Design review: a nanobody against a DUF4404 domain-containing protein

The target is a DUF4404 domain-containing protein, and the sequence used here may be one domain of it.

Target sequence: MQESINSVIDTVTSQLDDSPMKDLLSSALKSCADERMSELEMLLMAKKQGQLSEDEFQLELDRERLLVEAEMLTWQIAAKADVQKVVNKTFHALAKTIL

Starting nanobody: EVQLVESGGGLVQPGRSLTLSCAASGFTVSDFFMGWYRQAPGKQRELVAAIYDGKIIYADSVKGRFTISRDNAKNSIYLQMNSLRPEDTALYYCARGEVINGYTRFVWGQGTQVTVSS

A model of the two together, with the target as the first chain:
Amino acid sequence: MQESINSVIDTVTSQLDDSPMKDLLSSALKSCADERMSELEMLLMAKKQGQLSEDEFQLELDRERLLVEAEMLTWQIAAKADVQKVVNKTFHALAKTIL
Amino acid sequence: EVQLVESGGGLVQPGRSLTLSCAASGFTVSDFFMGWYRQAPGKQRELVAAIYDGKIIYADSVKGRFTISRDNAKNSIYLQMNSLRPEDTALYYCARGEVINGYTRFVWGQGTQVTVSS
């Protein structure tokens, strides 16, 4: 599960322009997602096993997205728009790919 | 004037250790995001390690081998590099990062060369 989440992060961040910011955003996002890993794993597993409706899953996933976004913003490593873009893309990809 | 001066690079054998230093002037290192980046010939500059507000990030490739630290009294940051491998060969840069008016800006040092070979 953690390897699948990190693979999604790598894929999303590989689409960023080559800059010092690309690897920093990737590493920061992995660090923040790792702090939430047990919650994310439980949520994805519950979706896979049919224990959540699509609406319930999206609500809970959005709560996790906001927590990760807030933590990344405390790093002050990138503009808010850049943080939101990479976090939104990552969580959108997670919702579509149960890896 | 804001300046970053790296030192401590050199030629070492695989498995050995080096400590890089970055002396800062014109600002206080504890007030800013500070990091080490590296660039090998023909490759993109990549993050190695960074520190801000007590939080530390490492690139996956160096976790467990490299340690970043900060000495506020000397206004410096350090990179302790253990168990060096040939793939660690690169020009290592100290960097200060900040967000100004919605844009990220970096100030870079001149770099210090680390070469790991037999």

Residues are numbered sequentially along each chain, not by an antibody scheme. The site joins two stretches of the target. One is mostly helical and presents nonpolar Pro20, Met21 and Leu24 alongside charged Asp23 and Lys30. The other runs from helical Glu71, Thr74 and Trp75 into a loop spanning Gln76 to Ala79.

All structures and effects come from comparing computer predictions of the interface, not from measurement. Each mutant is built on and compared with the working design, the best one so far.

1. Binder tyrosine 52 goes to leucine and lysine 55 to phenylalanine, both in CDR2. Both original residues rest against target Trp75; the tyrosine also hydrogen-bonds to target Gln76, while the lysine forms a salt bridge with target Glu71 and a hydrogen bond with Thr74. Predicted binding is reduced. The mutant cannot be placed reliably, so lost polar contacts are only a possible cause.

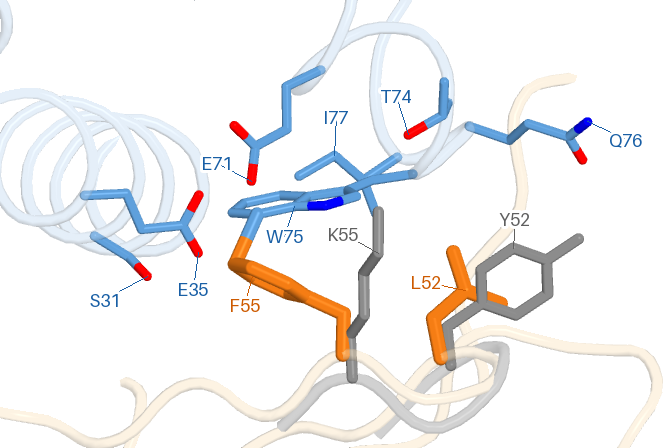
Tyrosine 52 to leucine and lysine 55 to phenylalanine near target Glu71, Trp75 and Gln76, with old side chains gray, new ones orange and target residues blue. Only one of the repeated predictions is pictured each time, with dashes for its possible hydrogen bonds; a bond that most other predictions lack is treated as absent in the text.

2. In CDR3, valine 99 becomes serine and phenylalanine 106 becomes threonine. The valine lies against target Ile77 and Ala78, the phenylalanine against target Pro20 and Met21. The pair is predicted to weaken binding. No dependable complex emerges, plausibly because small polar side chains cover these nonpolar patches poorly.

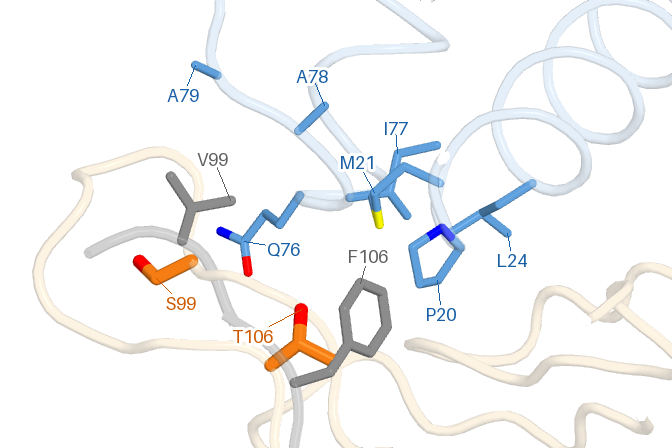
Valine 99 to serine and phenylalanine 106 to threonine, with target Pro20, Met21, Ile77 and Ala78.

3. Tyrosine 52 to leucine is paired with lysine 55 to alanine, changing the binder residues that meet target Glu71 and Thr74 through Gln76. This mutant is expected to be a weaker binder. Its placement is uncertain, though alanine could not supply the lysine's polar contacts.

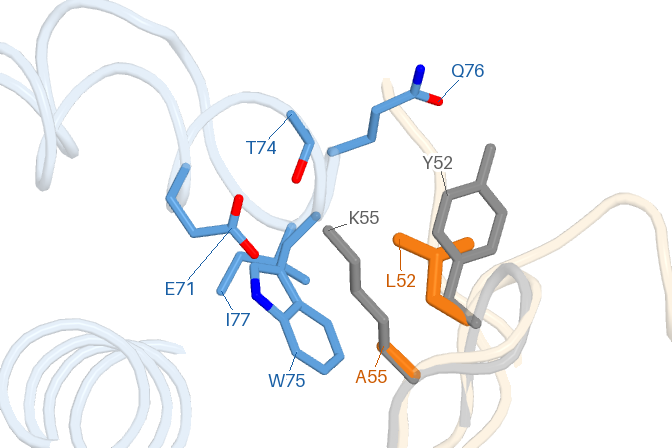
Tyrosine 52 to leucine and lysine 55 to alanine, overlaid on the working design's pose beside target Glu71, Trp75 and Gln76.

4. Binder lysine 55, which contacts target Glu71, Thr74 and Trp75, changes alone to asparagine. The mutation is expected to reduce affinity. The new contacts are unresolved, but a short, neutral amide probably cannot both lie along the tryptophan and reach the polar partners.

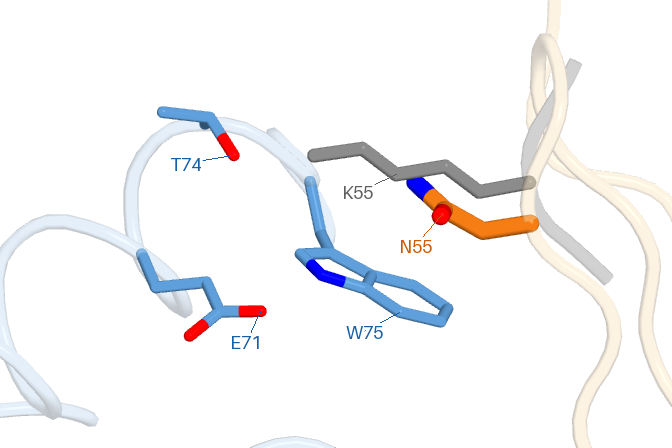
Lysine 55 to asparagine, with target Glu71, Thr74 and Trp75.

5. Valine 99 to isoleucine adds one carbon where the binder meets target Ile77 and Ala78. Predicted binding falls, and the model settles on no trustworthy arrangement. Since the side chain stays nonpolar, limited room beside the target loop is a reasonable guess.

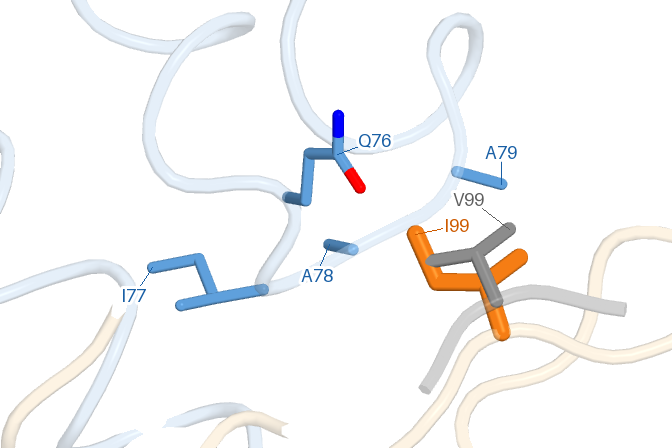
Valine 99 to isoleucine beside target Gln76 through Ala79.

6. This mutant combines lysine 55 to leucine with glycine 102 to serine. The lysine engages target Glu71, Thr74 and Trp75, while the CDR3 glycine only grazes target Ala79. Weaker binding is predicted, with no clear binding geometry. Leucine's lack of charge may matter, but the serine's share is unknown.

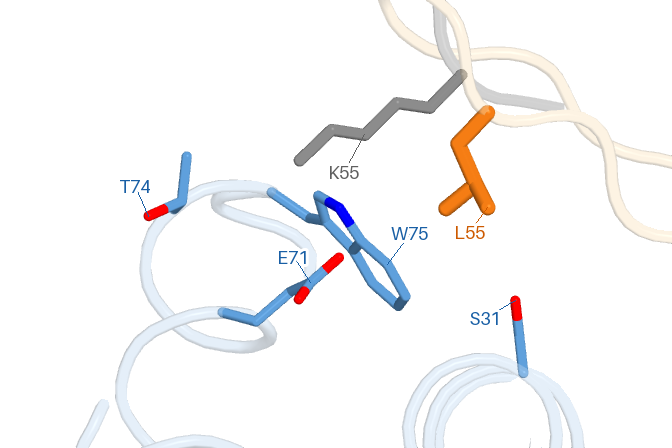
Lysine 55 to leucine near target Glu71, Thr74 and Trp75.

7. In CDR2, isoleucine 57 goes to tyrosine. The isoleucine nestles against target Ser27, Ala28 and Trp75, bridging both stretches of the site. Expected affinity drops. The modelled complex is unreliable, perhaps because a long aromatic side chain crowds this junction.

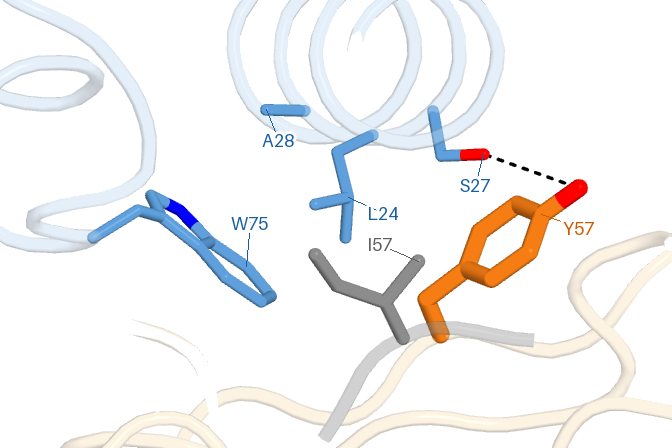
Isoleucine 57 to tyrosine among target Leu24, Ser27, Ala28 and Trp75.

8. Lysine 55 to asparagine comes with phenylalanine 106 to lysine. The original binder lysine meets target Glu71, Thr74 and Trp75, and the phenylalanine covers target Pro20 and Met21. Predicted binding is reduced, and the interface cannot be read with confidence. The asparagine is already unfavorable alone, so any added cost of a charge on the nonpolar patch remains conjecture.

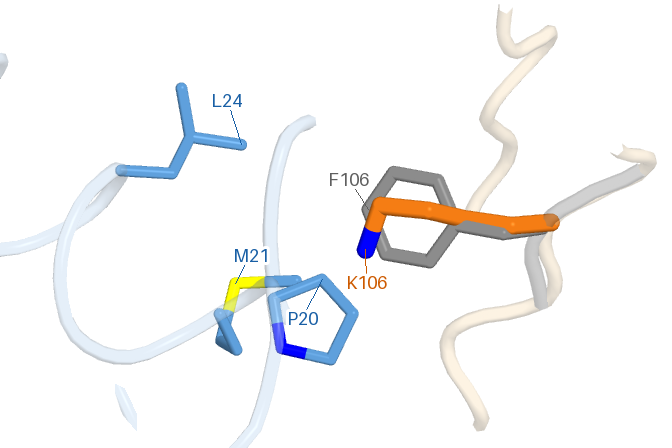
Phenylalanine 106 to lysine, superimposed on the working design's pose with target Pro20, Met21 and Leu24.

9. Phenylalanine 33 to leucine in CDR1 accompanies glycine 102 to leucine in CDR3. The ring presses on target Leu24 and Ile77, and the glycine brushes target Ala79. Predicted binding is improved, and both mutations enter the working design. Binder Leu33 keeps the contact with target Leu24, while binder Leu102 lightly touches target Ala79 and Asp82. These contacts do not explain the gain or show which mutation supplies it.

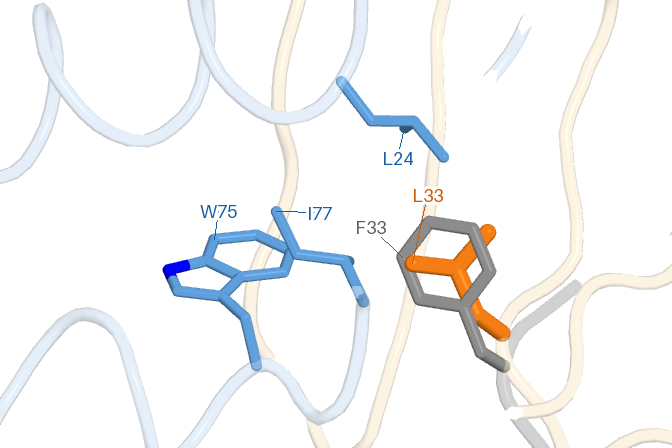
Phenylalanine 33 to leucine, with target Leu24, Trp75 and Ile77.

10. Lysine 55 and tyrosine 58, both in CDR2, each become leucine. Here the lysine pairs with target Glu71 and leans on Trp75, while the tyrosine skims target Ser27. The change is predicted to weaken binding. Binder Leu55 still meets the tryptophan but has no salt bridge, and Leu58 makes no lasting contact, suggesting that packing alone is insufficient at position 55.

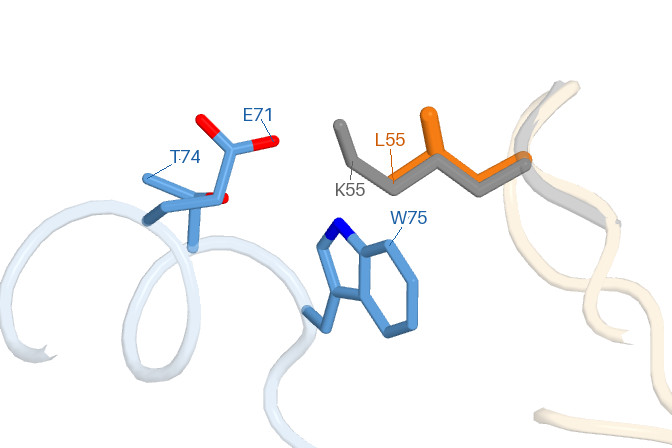
Lysine 55 to leucine beside target Glu71, Thr74 and Trp75.

11. Glycine 97, a CDR3 residue with no consistent target contact, goes to threonine. The mutation is expected to enhance affinity greatly and is carried forward. The threonine lightly touches target Leu24, Gln76 and Ile77, while binder Tyr37 loses a hydrogen bond to the backbone of target Pro20. Such modest contacts hardly account for the effect; threonine may fill a small gap or restrain a loop that glycine leaves flexible.

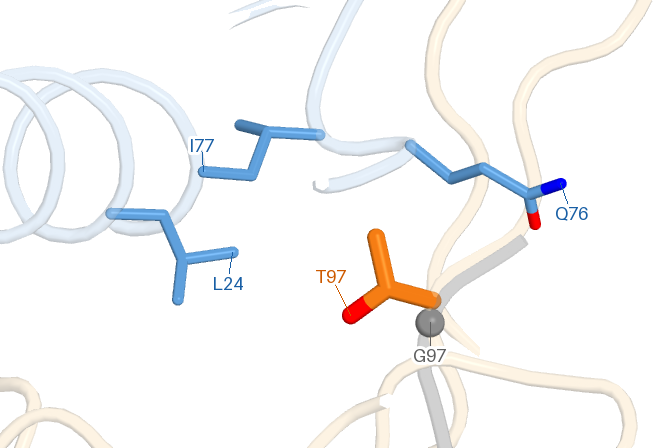
Glycine 97 to threonine near target Leu24, Gln76 and Ile77.

12. Binder tyrosine 52 becomes valine and threonine 104 becomes phenylalanine. The tyrosine lies along target Thr74 through Gln76 and hydrogen-bonds to the glutamine, while the CDR3 threonine hydrogen-bonds to the backbone of target Ile77. Predicted binding is sharply reduced, leaving no credible pose. Phenylalanine has no hydroxyl to offer the backbone, and valine may be too short to replace the ring.

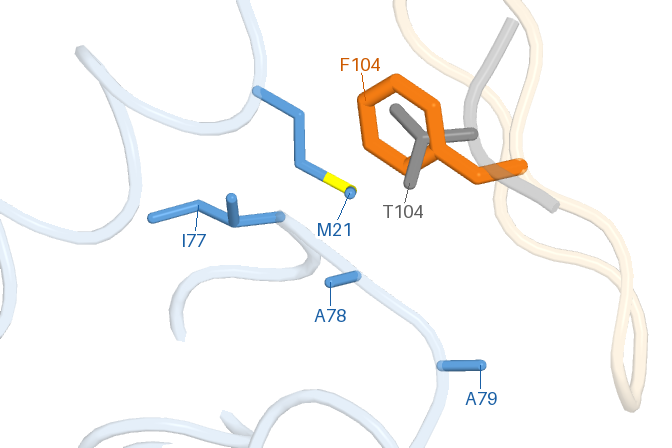
Threonine 104 to phenylalanine, with target Met21 and Ile77 through Ala79.

13. Threonine 97 to leucine is joined by phenylalanine 106 to tyrosine. The binder threonine just reaches target Leu24, Gln76 and Ile77, and the phenylalanine now sits on target Pro20 and Leu24. A much weaker binder is expected. Leu97 packs against target Leu24, Tyr106 contacts target Pro20 and hydrogen-bonds to the Met21 backbone, and binder Tyr37 regains its hydrogen bond. However, binder Leu33 loses target Ile77 and binder Tyr52 loses its bond to target Gln76, so the added bulk may push the nanobody away from the target loop.

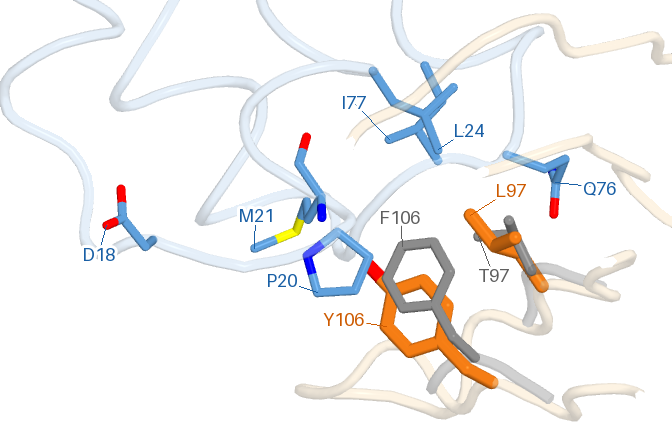
Threonine 97 to leucine and phenylalanine 106 to tyrosine, with target Pro20, Met21, Leu24 and Ile77.

14. Binder lysine 55 goes to arginine and threonine 104 to isoleucine. In this working design the lysine touches target Thr74 and Trp75, hydrogen-bonding to the former, and the threonine bonds to the backbone of target Ile77. The pair is predicted to weaken binding substantially. Without a reliable structure, the lost hydroxyl and arginine's bulkier tip are both possible causes.

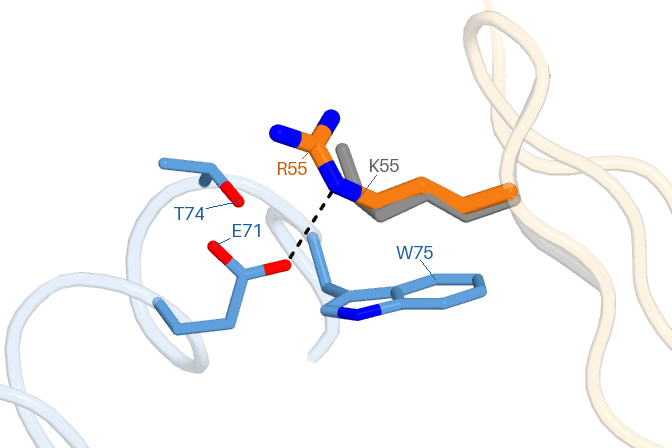
Lysine 55 to arginine near target Glu71, Thr74 and Trp75.

15. Binder phenylalanine 106, resting on target Pro20 and Leu24, changes alone to methionine. Expected affinity falls steeply. Methionine keeps only a glancing contact with the proline, which suggests that this patch needs a broad, rigid ring and that hydrophobicity alone is not enough.

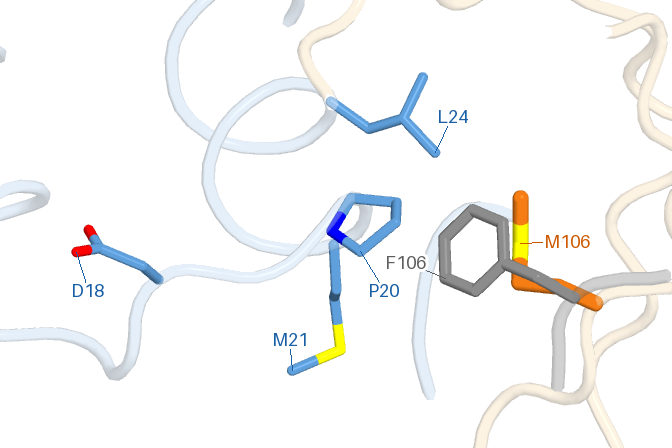
Phenylalanine 106 to methionine beside target Pro20, Met21 and Leu24.

16. Tyrosine 52 to leucine comes with isoleucine 56 to threonine, both in CDR2. The tyrosine spans target Thr74 through Gln76 and hydrogen-bonds to the glutamine; the isoleucine grazes target Trp75. The mutations are predicted to strengthen binding, and both are kept. Binder Leu52 lies against target Trp75 and Gln76, and Thr56 remains peripheral. Binder Val99 loses contact with target Gln76, but binder Lys55 recovers its salt bridge to target Glu71, which may outweigh the losses. The earlier Leu52 mutants also replace that lysine, possibly masking a useful mutation.

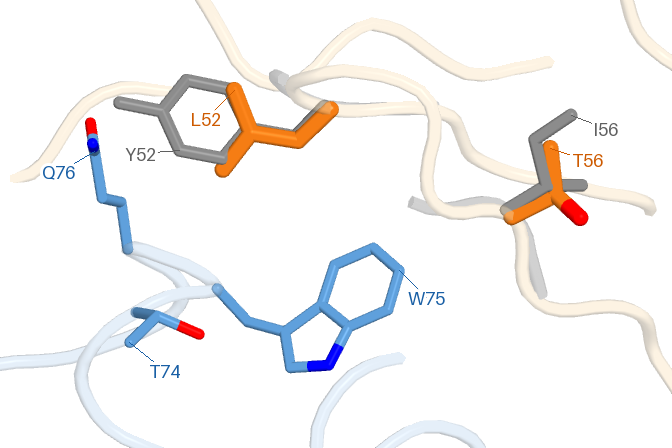
Tyrosine 52 to leucine and isoleucine 56 to threonine, with target Thr74, Trp75 and Gln76.

17. Leucine 33 to phenylalanine and leucine 52 to tyrosine restore two of the binder's starting residues. The first leucine contacts target Leu24, Trp75 and Ile77, and the second target Trp75 and Gln76. Predicted binding is greatly reduced, and the nanobody's position becomes uncertain. One or both rings may be too large for the interface as it now stands.

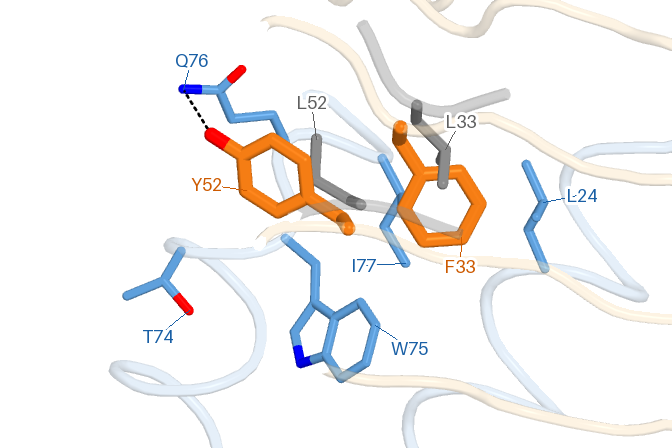
Leucine 33 to phenylalanine and leucine 52 to tyrosine near target Leu24, Trp75, Gln76 and Ile77.

The best design overall is mutant 16, expected to be a far stronger binder than the start. It carries phenylalanine 33 to leucine, tyrosine 52 to leucine, isoleucine 56 to threonine, glycine 97 to threonine and glycine 102 to leucine, and its interface is predicted with confidence.

Final sequence: EVQLVESGGGLVQPGRSLTLSCAASGFTVSDFLMGWYRQAPGKQRELVAAILDGKTIYADSVKGRFTISRDNAKNSIYLQMNSLRPEDTALYYCARTEVINLYTRFVWGQGTQVTVSS

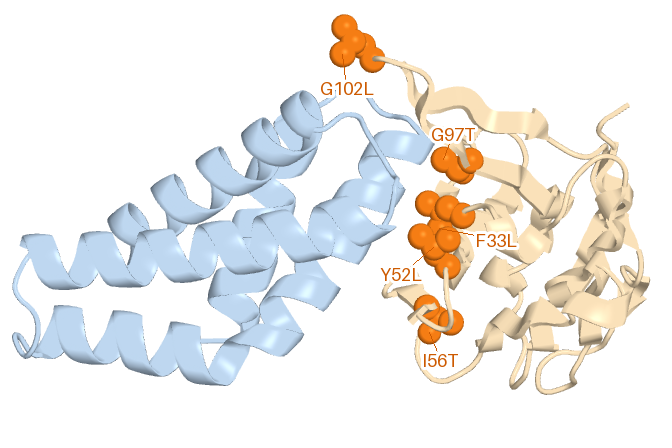
The final complex, with the target pale blue, the binder pale orange and side chains that differ from the start as orange spheres.

The predictions favor medium-sized aliphatic side chains around target Leu24, Trp75 and Ile77: leucine at binder positions 33 and 52, isoleucine at 57 and valine at 99. Neither leucine is tested alone, so their credit is shared with the peripheral Leu102 and Thr56. Threonine at binder position 97 gives the clearest single gain. Target Pro20 is best served by phenylalanine at 106, supported by framework Tyr37 and Trp108, while framework Leu47 meets target Asp23 and Leu24.

Around this nonpolar center, the favored design pairs binder Lys55 with target Glu71 and Thr74, binder Thr104 with the backbone of target Ile77, and binder Asp60 with target Lys30. The framework residues, including Asp60, are untested, and Thr104 is only changed in pairs. The predictions argue against replacing binder Lys55 or Phe106, enlarging positions 57 or 99, and gaining local contacts at the expense of the hold on the target loop.